# Mutations at the interface between an antibody Fv and a glutathione S-transferase family protein

The target was a gammaproteobacterial glutathione S-transferase family protein, possibly a single domain of it: MSTTLYGSSSTASLVVHWLLIELGIEHELVLLDFDRREHKAADYLALNPAGRVPTLRIDGLLLTEAAAIALYLADRHPEAGLLPAVGNPASGW

The starting antibody Fv was: VH: QVQLVESGGGVVQPGRSLRLSCAASGFTSDDSYMHWVRQAPGKGLEWVAVMLSINDYIDYVDSVKGRFTISRDNSKNTLYLQMNRLRAEDTAVYYCARYDDSDGRYRPPFLFNGMAVWGQGTTVTVSS VL: DIQMTQSPSSLSASVGDRVTITCRASQGVTRYVGWYQQKPGKAPKRLIYATSKQASGVPSRFSGSGSGTEFTLTISSVQPEDFVTYYCLQHYSSPRTFGGGTKVEIK

Predicted structure:
């Protein structure tokens, strides 16, 4: 299965890209040129109707919203210890 | 090897319906853009419709909106074009096309690929 | 709708000539541009994608360039099999649109 991150230089895209690297997930990075409105093209809006980045294609899914993507990756990679321990009051979840 | 095979063309009278099929083989990914493109006799190429089923994205050229419906059957890896209220102007060779040209060596869709793989087309003739 | 005005509609060339075909988009289309070759009675074949990237298996004599609204396909030394029809495509905006085509004929 392939993994593709659609992003830009935004903080949200950088967080997701960093997580993919830290988790050792092979991926392609597609950078969209916002000054040229590549994120508003019909083909990108088909992937993300909000016209925002990041969008992550992983495991046959299209995921949007950086926080939701981070939670998805943490749930699928418990060995990395990204999710707070269940029942730990300090986690605030 | 990725292959697309269209079928379902024929000769019909105006006002009738046809359903075109595009059977994909050589892979079973349903997360790539699939298009219908047509070419009237002696004319250029005209984009008709697109579907990206992972996101339920569909769009059409204005001249077919309300008459044509693109759909797919994931279990059969087949794209359909239901064509209702056919007009003489719909006479064309209909091609199915796909952005991704993977043949078992996986490559993610690059947004800027355009139509990498084409079928050989099926002919629709609408005449009285 | 974004129009792709392709020129010329036809041209004549001899084997070995340099051929240039132009598409002008009515609005900016960024890297969402491709070029296609079509032999008579056959399906189109992708030559160029992302404005300038050569598709796999396409001879090196085919190149693409351009930005914004102006795009070109160049055949550096036309070969006998290249005397066919060429189309540009924009897929930045819906509806996606092809240029009107350029028929390259032997002189």
């Amino acid at each position: 299965m392939s993994t593709t991150l659609y992003g830009s230089s935004s903080t949200a895209s950088l967080v997701v890209h960093w997580l993919l690297i830290e988790l050792g997930i092979e991926h392609e990075l597609v950078l969209l040129d916002f000054d040229r409105r590549e994120h508003k093209a019909a083909d990108y809006l088909a992937l993300n109707p909000a016209g925002r980045v990041p969008t992550l294609r992983i495991d046959g899914l299209l995921l949007t919203e950086a926080a939701a993507i981070a939670l998805y990756l943490a749930d699928r990679h418990p060995e990395a210890g990204l999710l707070p321990a269940v029942g730990n009051p300090a986690s605030g979840w | 090897q990725v292959q697309l095979v269209e079928s379902g063309g024929g000769v019909v009278q105006p006002g009738r319906s046809l359903r075109l099929s595009c059977a994909a083989s050589g892979f079973t990914s349903d997360d790539s853009y699939m298009h219908w493109v047509r070419q009237a006799p002696g004319k250029g190429l005209e984009w008709v419709a697109v579907m990206l089923s992972i996101n339920d994205y569909i769009d059409y050229v204005d001249s077919v909106k309300g008459r044509f419906t693109i759909s797919r059957d994931n279990s059969k890896n087949t794209l359909y074009l239901q064509m209702n209220r056919l007009r003489a102007e719909d006479t064309a060779v209909y091609y199915c096309a796909r952005y991704d040209d993977s043949d078992g060596r996986y490559r993610p869709p690059f947004l800027f690929n355009g139509m990498a793989v084409w079928g050989q087309g099926t002919t629709v003739t609408v005449s009285s | 709708d974004i129009q792709m005005t392709q020129s010329p509609s036809s041209l004549s060339a001899s084997v070995g000539d340099r051929v240039t075909i132009t598409c002008r988009a009515s609005q900016g289309v960024t890297r969402y541009v491709g070029w296609y070759q079509q032999k008579p009675g056959k399906a189109p074949k992708r030559l160029i994608y992302a404005t300038s990237k050569q598709a796999s298996g396409v001879p090196s004599r085919f190149s693409g360039s351009g930005s914004g609204t102006e795009f070109t396909l160049t055949i550096s030394s036309v070969q006998p099999e290249d005397f066919v029809t060429y189309y540009c495509l924009q897929h930045y905006s819906s509806p996606r649109t092809f240029g009107g085509g350029t028929k390259v004929e032997i002189k």

The site comprised a helical stretch around Glu38, Asp43 and Ala46, adjoining loops, and strands bearing Tyr6, Glu28, Arg57 and Leu62. H: and L: mark the antibody's heavy and light chains, each numbered sequentially, and unprefixed residues belong to the target. All structures and outcomes here were computed, and none was checked by experiment. Each step was compared with the current lead, the best design up to that point.

## Contacts around the helical stretch

Step 1 combined H:L52N, H:P109S and L:T30S. H:Leu52 had rested on Ala46 and L:Thr30 on Arg36 and Glu38, while H:Pro109 had no stable contact. The variant was a poorer predicted binder. L:Ser30 added a hydrogen bond to Glu38, but H:Asn52 and H:Ser109 only grazed the target, and H:Ile54 left Leu61. Reduced packing may have outweighed the new bond.

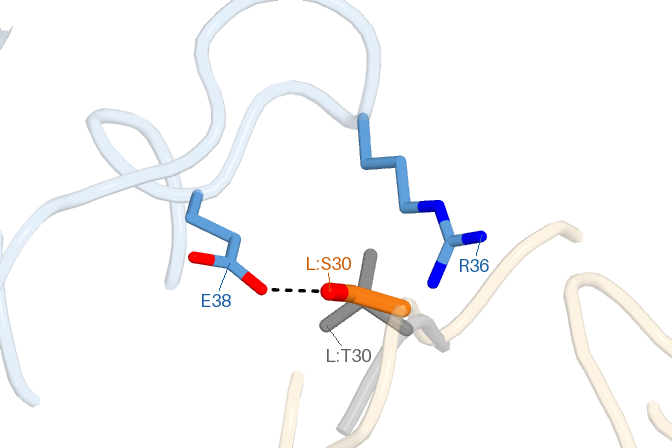
L:T30S is shown beside Arg36 and Glu38, with the old side chain gray, the new one orange and target residues blue. Throughout, dashed lines are the polar contacts of just the one model drawn; the text counts only contacts that most of the models share.

Step 2 introduced H:D31Q, H:Y57T and L:Y92D. H:Asp31 had formed a salt bridge with Arg57, H:Tyr57 had covered Ala46, and L:Tyr92 had lain against Ala41 while bonding to the Arg37 and Ala42 backbones. A much poorer predicted binder resulted. H:Thr57 still met Ala46, but H:Gln31 traded the salt bridge for hydrogen bonds and L:Asp92 kept only the Ala42 bond. Losing both a charge pair and aromatic packing was probably costly.

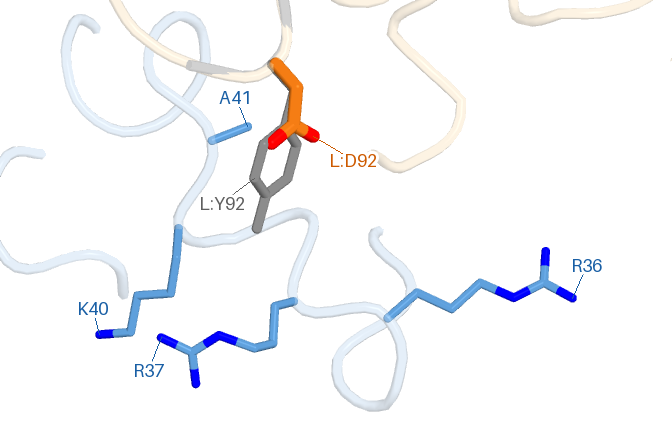
L:Y92D is shown with Arg36, Arg37, Lys40 and Ala41.

## CDR-H3 and the target strands

Step 3 made H:R107K, H:P108G and H:P109S in a segment whose only contact was H:Pro108 brushing Glu28. This was a better predicted binder and became the current lead. The H:Gly108 backbone hydrogen-bonded to Glu28, while H:Lys107 and H:Ser109 made glancing contacts. Proline is rigid and lacks a backbone NH, so removing two may have let the loop settle against the strands.

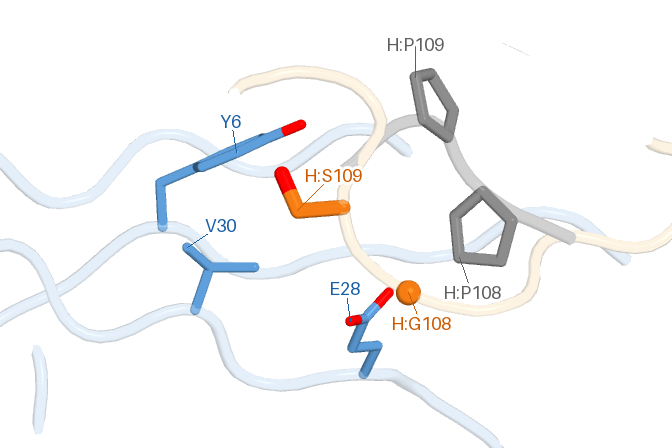
H:P108G and H:P109S are shown near Tyr6, Glu28 and Val30, with the old binder overlaid on the new pose.

## The surroundings of Asp43 and Ala46

Step 4 paired H:L52N and L:T30S with H:Y99N. The old residues had touched Ala46, Arg36 and Glu38, and Asp43, respectively, the last through a hydrogen bond. The combination was a poorer predicted binder. L:Ser30 again bonded to Glu38, but H:Asn52 scarcely reached the target and H:Asn99 lost Asp43, which probably weakened the center of the interface.

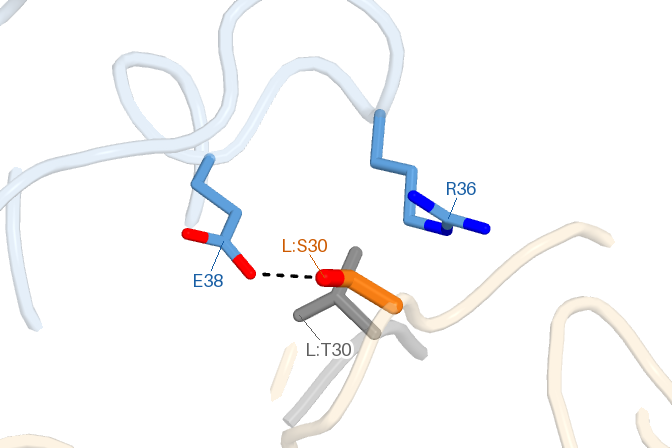
L:T30S is shown next to Arg36 and Glu38.

Step 5 tested H:Y33L, H:K107Q and L:Y32W. H:Tyr33 had packed against Asp43 and Ala46, and L:Tyr32 against Glu38, Ala41 and Asp43. They had also bonded to the Asp43 and Glu38 backbones, respectively, while H:Lys107 skimmed Glu28. Predicted binding was essentially unchanged, and the current lead stayed. Both bonds disappeared, but L:Trp32 retained its packing and H:Leu33 still met Asp43, suggesting that neither hydroxyl was essential.

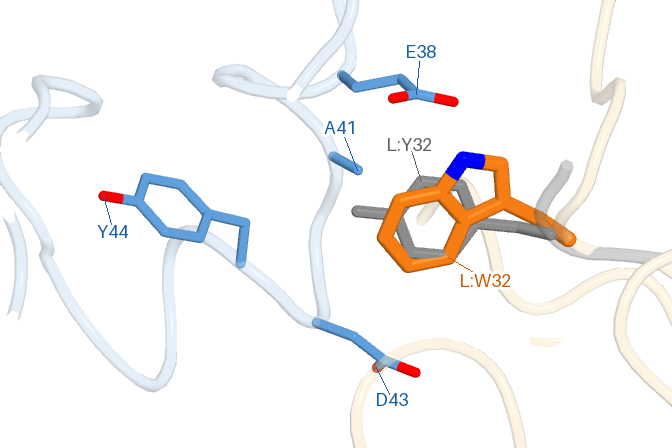
L:Y32W is shown with Glu38, Ala41, Asp43 and Tyr44.

In step 6, H:D31N, H:Y57M and L:R96A replaced residues that contacted Arg57, Ala46 and Asp43, respectively. The design was a far poorer predicted binder. No reliable pose emerged, so its contacts could not be read, but removing the L:Arg96 salt bridge to Asp43 was a plausible cause.

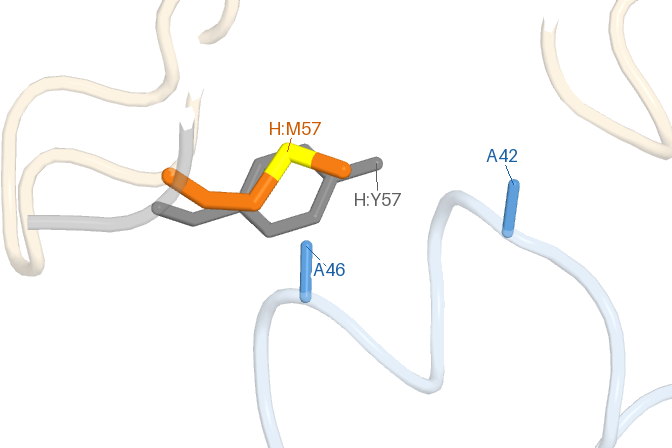
H:Y57M is shown near Ala42 and Ala46.

Step 7 joined H:Y33L and H:L52N, at positions touching Asp43 and Ala46, with H:F110D, where phenylalanine had skirted Tyr6, Leu47 and Arg57. It gave a poorer predicted binder. H:Asn52 bonded to the Ala46 backbone and H:Asp110 to Tyr6, but H:Leu33 met only Ala46, and H:Ile54 left Leu61 and Leu62. The polar gains apparently did not repay the lost packing.

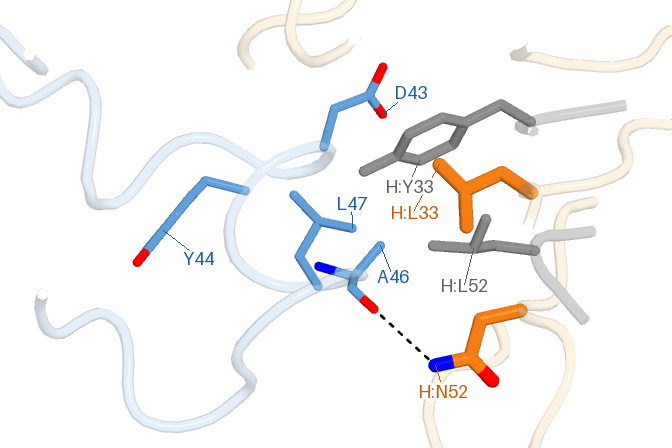
H:Y33L and H:L52N are shown with Asp43, Tyr44, Ala46 and Leu47.

Step 8 applied H:Y33P, H:L52N and L:T30S, again altering residues that met Asp43, Ala46, Arg36 and Glu38. The outcome was a better predicted binder, which became the current lead. In a shifted pose, H:Pro33 packed against Ala46 and Leu47, H:Asn52 bonded to the Ala46 backbone, L:Ser30 to Glu38, and H:Ser29 to Arg57. The latter two mutations had both appeared in poorer designs, so their value probably depended on the fit allowed by the compact proline.

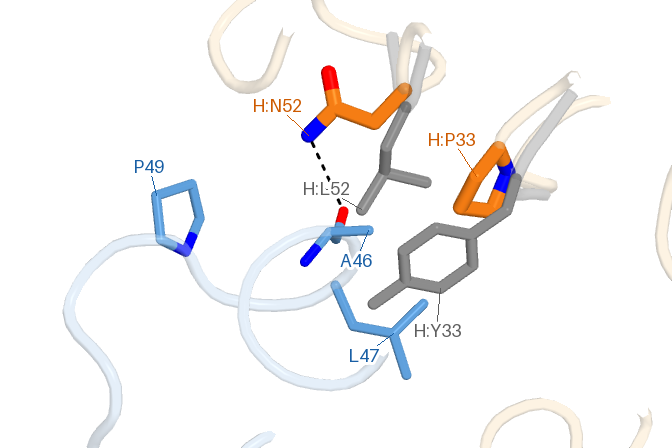
H:Y33P and H:L52N are shown near Ala46, Leu47 and Pro49, with the old binder overlaid on the new pose.

## CDR-L3 beside Ala42 and Asp43

Step 9 comprised H:D101G, H:K107L and L:R96Y. H:Asp101 had formed a salt bridge with Arg57 and L:Arg96 with Asp43, and H:Lys107 had grazed Glu28. This variant was a much poorer predicted binder. Both new heavy-chain residues lacked stable contacts, and L:Tyr96 offered Asp43 packing and a neutral hydrogen bond. Losing two charge pairs together was the likely reason.

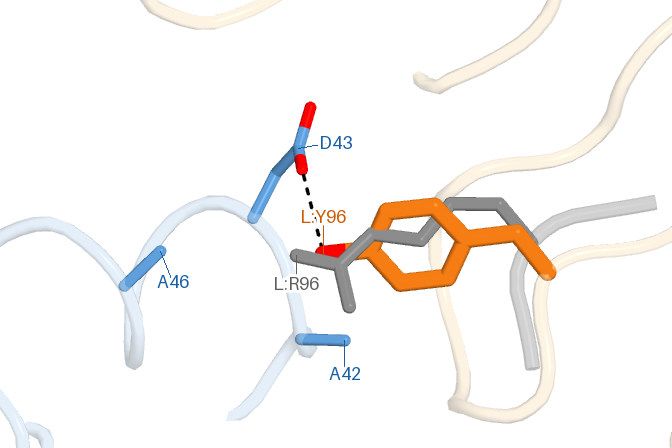
L:R96Y is shown with Ala42, Asp43 and Ala46.

Step 10 brought H:S109A, L:Y92Q and L:R96H. H:Ser109 had lightly touched the strands, L:Tyr92 had covered Ala41, and L:Arg96 had held Ala42 and Asp43. Again the design was a far poorer predicted binder. L:Gln92 kept its bonds to the target backbone but lost Ala41, and L:His96 only hydrogen-bonded to Asp43. Histidine, shorter and mostly uncharged, seemed an inadequate substitute for arginine.

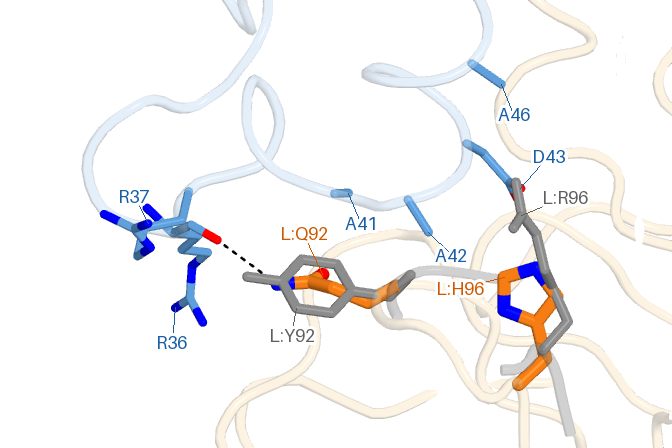
L:Y92Q and L:R96H are shown with Arg36, Arg37, Ala41, Ala42, Asp43 and Ala46.

## The Tyr6 patch and Arg57

Step 11 made H:G108N, H:F110T and H:L111Y. The glycine backbone had bonded to Thr4, and the other two backbones to Tyr6. H:Phe110 had also packed against Arg57, and H:Leu111 against Tyr6, Asp43, Tyr44 and Leu47. These changes yielded a much poorer predicted binder. H:Tyr111 found Leu32 and the Glu38 backbone, but H:Thr110 disengaged and the original backbone bonds vanished, suggesting a less well seated loop.

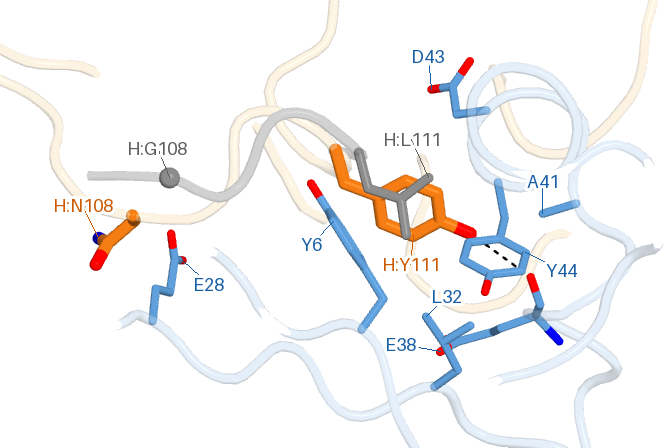
H:L111Y and H:G108N are shown with Tyr6, Glu28, Leu32, Glu38, Asp43 and Tyr44.

Step 12 combined H:D56L, H:Y99I and L:S94A. H:Asp56 had rested on Pro49, H:Tyr99 had bonded to Asp43, and L:Ser94 had brushed Ala42. The product was a poorer predicted binder. L:Ala94 behaved like the serine, but neither new heavy-chain residue held a contact. Isoleucine's side chain cannot hydrogen-bond to Asp43, which may have contributed.

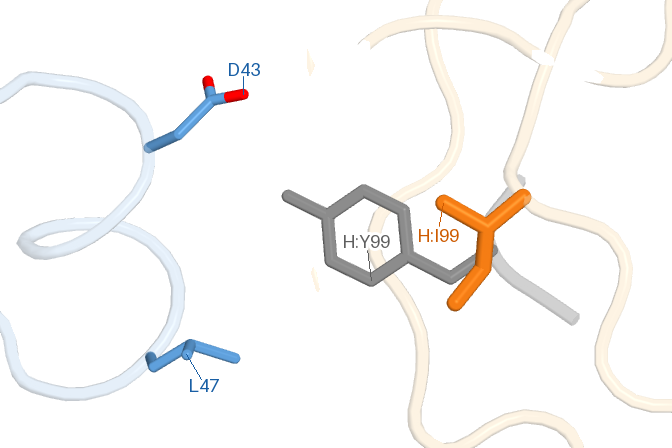
H:Y99I is shown near Asp43 and Leu47.

Step 13 introduced H:S29L, H:Y106F and H:L111E. H:Ser29 had bonded to Arg57, H:Tyr106 had no stable contact, and H:Leu111 had occupied the Tyr6 and Tyr44 patch. A far poorer predicted binder emerged. H:Glu111 met only Val30, H:Leu29 lost Arg57, and the H:Asp31 salt bridge broke. A carboxylate probably suited neither the aromatic patch nor the neighboring Asp43.

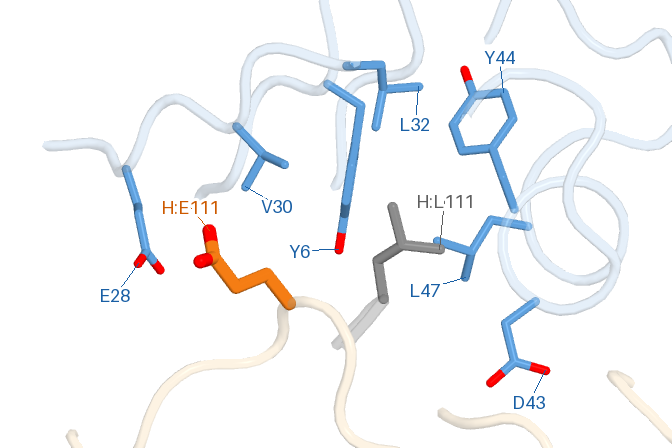
H:L111E is shown with Tyr6, Glu28, Val30, Leu32, Asp43, Tyr44 and Leu47.

Step 14 tested H:D30N, H:S32N and H:F110D. Of the old residues, only H:Phe110 had steadily engaged the target, at Tyr6 and Arg57. This design was a poorer predicted binder. H:Asp110 formed no lasting contact, H:Asn32 merely grazed Arg57, and H:Ser29 and H:Asp101 lost their bonds to it. The ring may have helped position that arginine.

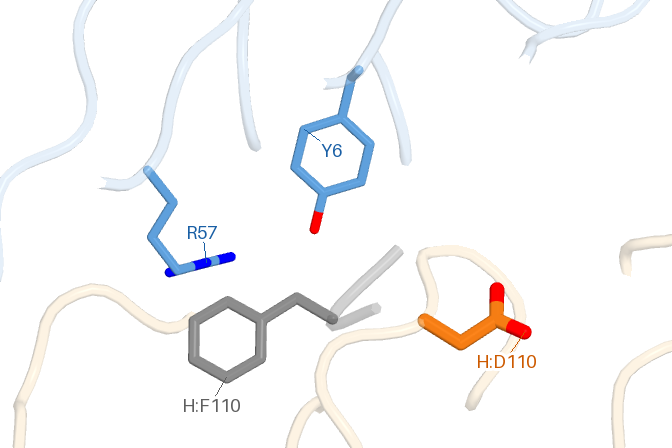
H:F110D is shown beside Tyr6 and Arg57.

## The flanks of the interface

Step 15 comprised H:D101L, H:F110Y and L:Y92W. Both heavy-chain residues had contacted Arg57, and L:Tyr92 had met Arg36, Ala41 and Ala42. The variant proved a much poorer predicted binder. L:Trp92 packed more broadly, but H:Leu101 lost the salt bridge and H:Tyr110 the backbone bond to Tyr6. The larger ring apparently could not compensate.

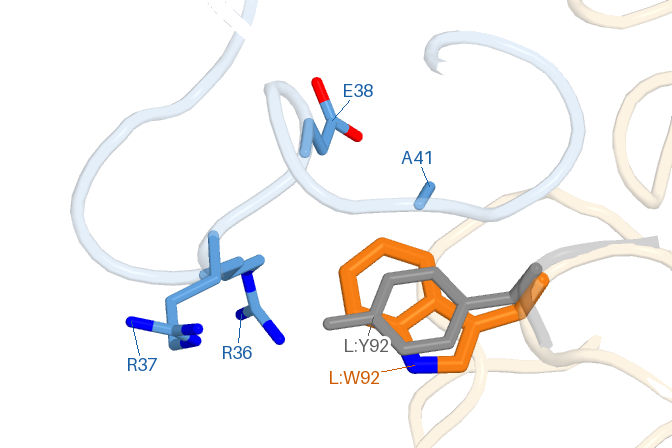
L:Y92W is shown with Arg36, Arg37, Glu38 and Ala41.

Step 16 made H:D56G, H:Y99N and L:Y32F. The old residues had touched Pro49, Asp43, and the Glu38 to Asp43 stretch, respectively. This was a better predicted binder and became the current lead. H:Asn99 bonded to Asp43, unlike in step 4, and L:Phe32 kept the ring packing without the Glu38 bond. H:Gly56 left Pro49, but H:Ile54 regained Leu61 and Leu62, and H:Asn55 bonded to the Ala46 backbone. Glycine may have relaxed CDR-H2, although similar gains in poorer designs left the explanation incomplete.

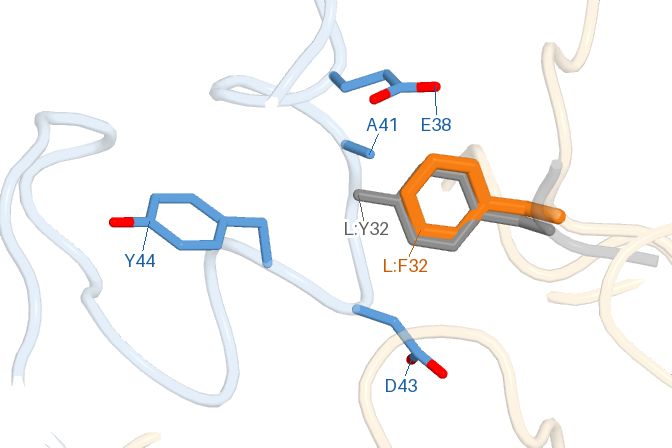
L:Y32F is shown with Glu38, Ala41, Asp43 and Tyr44.

## What the target favored

The best design carried the mutations of steps 3, 8 and 16 and was a far better predicted binder than the start, with a confidently modelled interface: VH: QVQLVESGGGVVQPGRSLRLSCAASGFTSDDSPMHWVRQAPGKGLEWVAVMNSINGYIDYVDSVKGRFTISRDNSKNTLYLQMNRLRAEDTAVYYCARNDDSDGRYKGSFLFNGMAVWGQGTTVTVSS VL: DIQMTQSPSSLSASVGDRVTITCRASQGVSRFVGWYQQKPGKAPKRLIYATSKQASGVPSRFSGSGSGTEFTLTISSVQPEDFVTYYCLQHYSSPRTFGGGTKVEIK

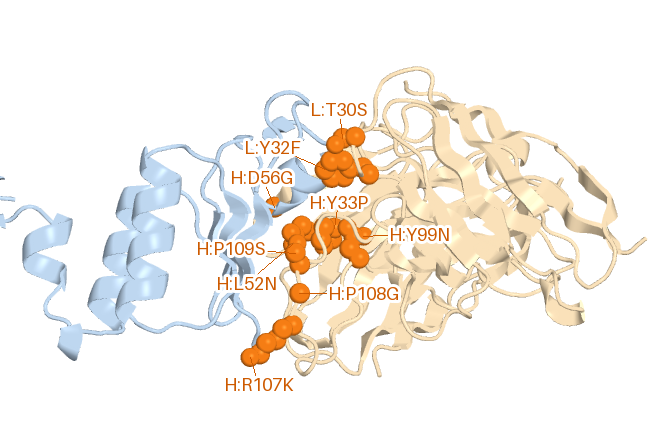
The final complex is shown with the target pale blue, the binder pale orange and side chains that differ from the start as orange spheres.

Because mutations came in groups, individual preferences remained inferences. The predictions favored surrounding Asp43 with a positive charge at L:Arg96 and hydrogen-bonding side chains at H:Asn99 and L:His91. Near Glu38 and Ala41, they favored rings at L:Phe32 and L:Tyr92, with L:Ser30 and L:Arg31 as polar partners for Glu38.

On the strands, they favored a proline-free H:Gly108 and H:Ser109 leading into hydrophobic H:Phe110 and H:Leu111. Ala46 suited compact H:Pro33 combined with H:Asn52, and Leu61 and Leu62 suited nonpolar H:Ile54. Arg57 suited nearby carboxylates, finally H:Asp31 and H:Asp100, as the H:Asp101 salt bridge was lost in step 16.

The predictions disfavored designs that replaced L:Arg96, L:Tyr92 or H:Asp101, placed acids or other polar side chains at H:Phe110 or H:Leu111, or left heavy-chain position 99 without its bond to Asp43.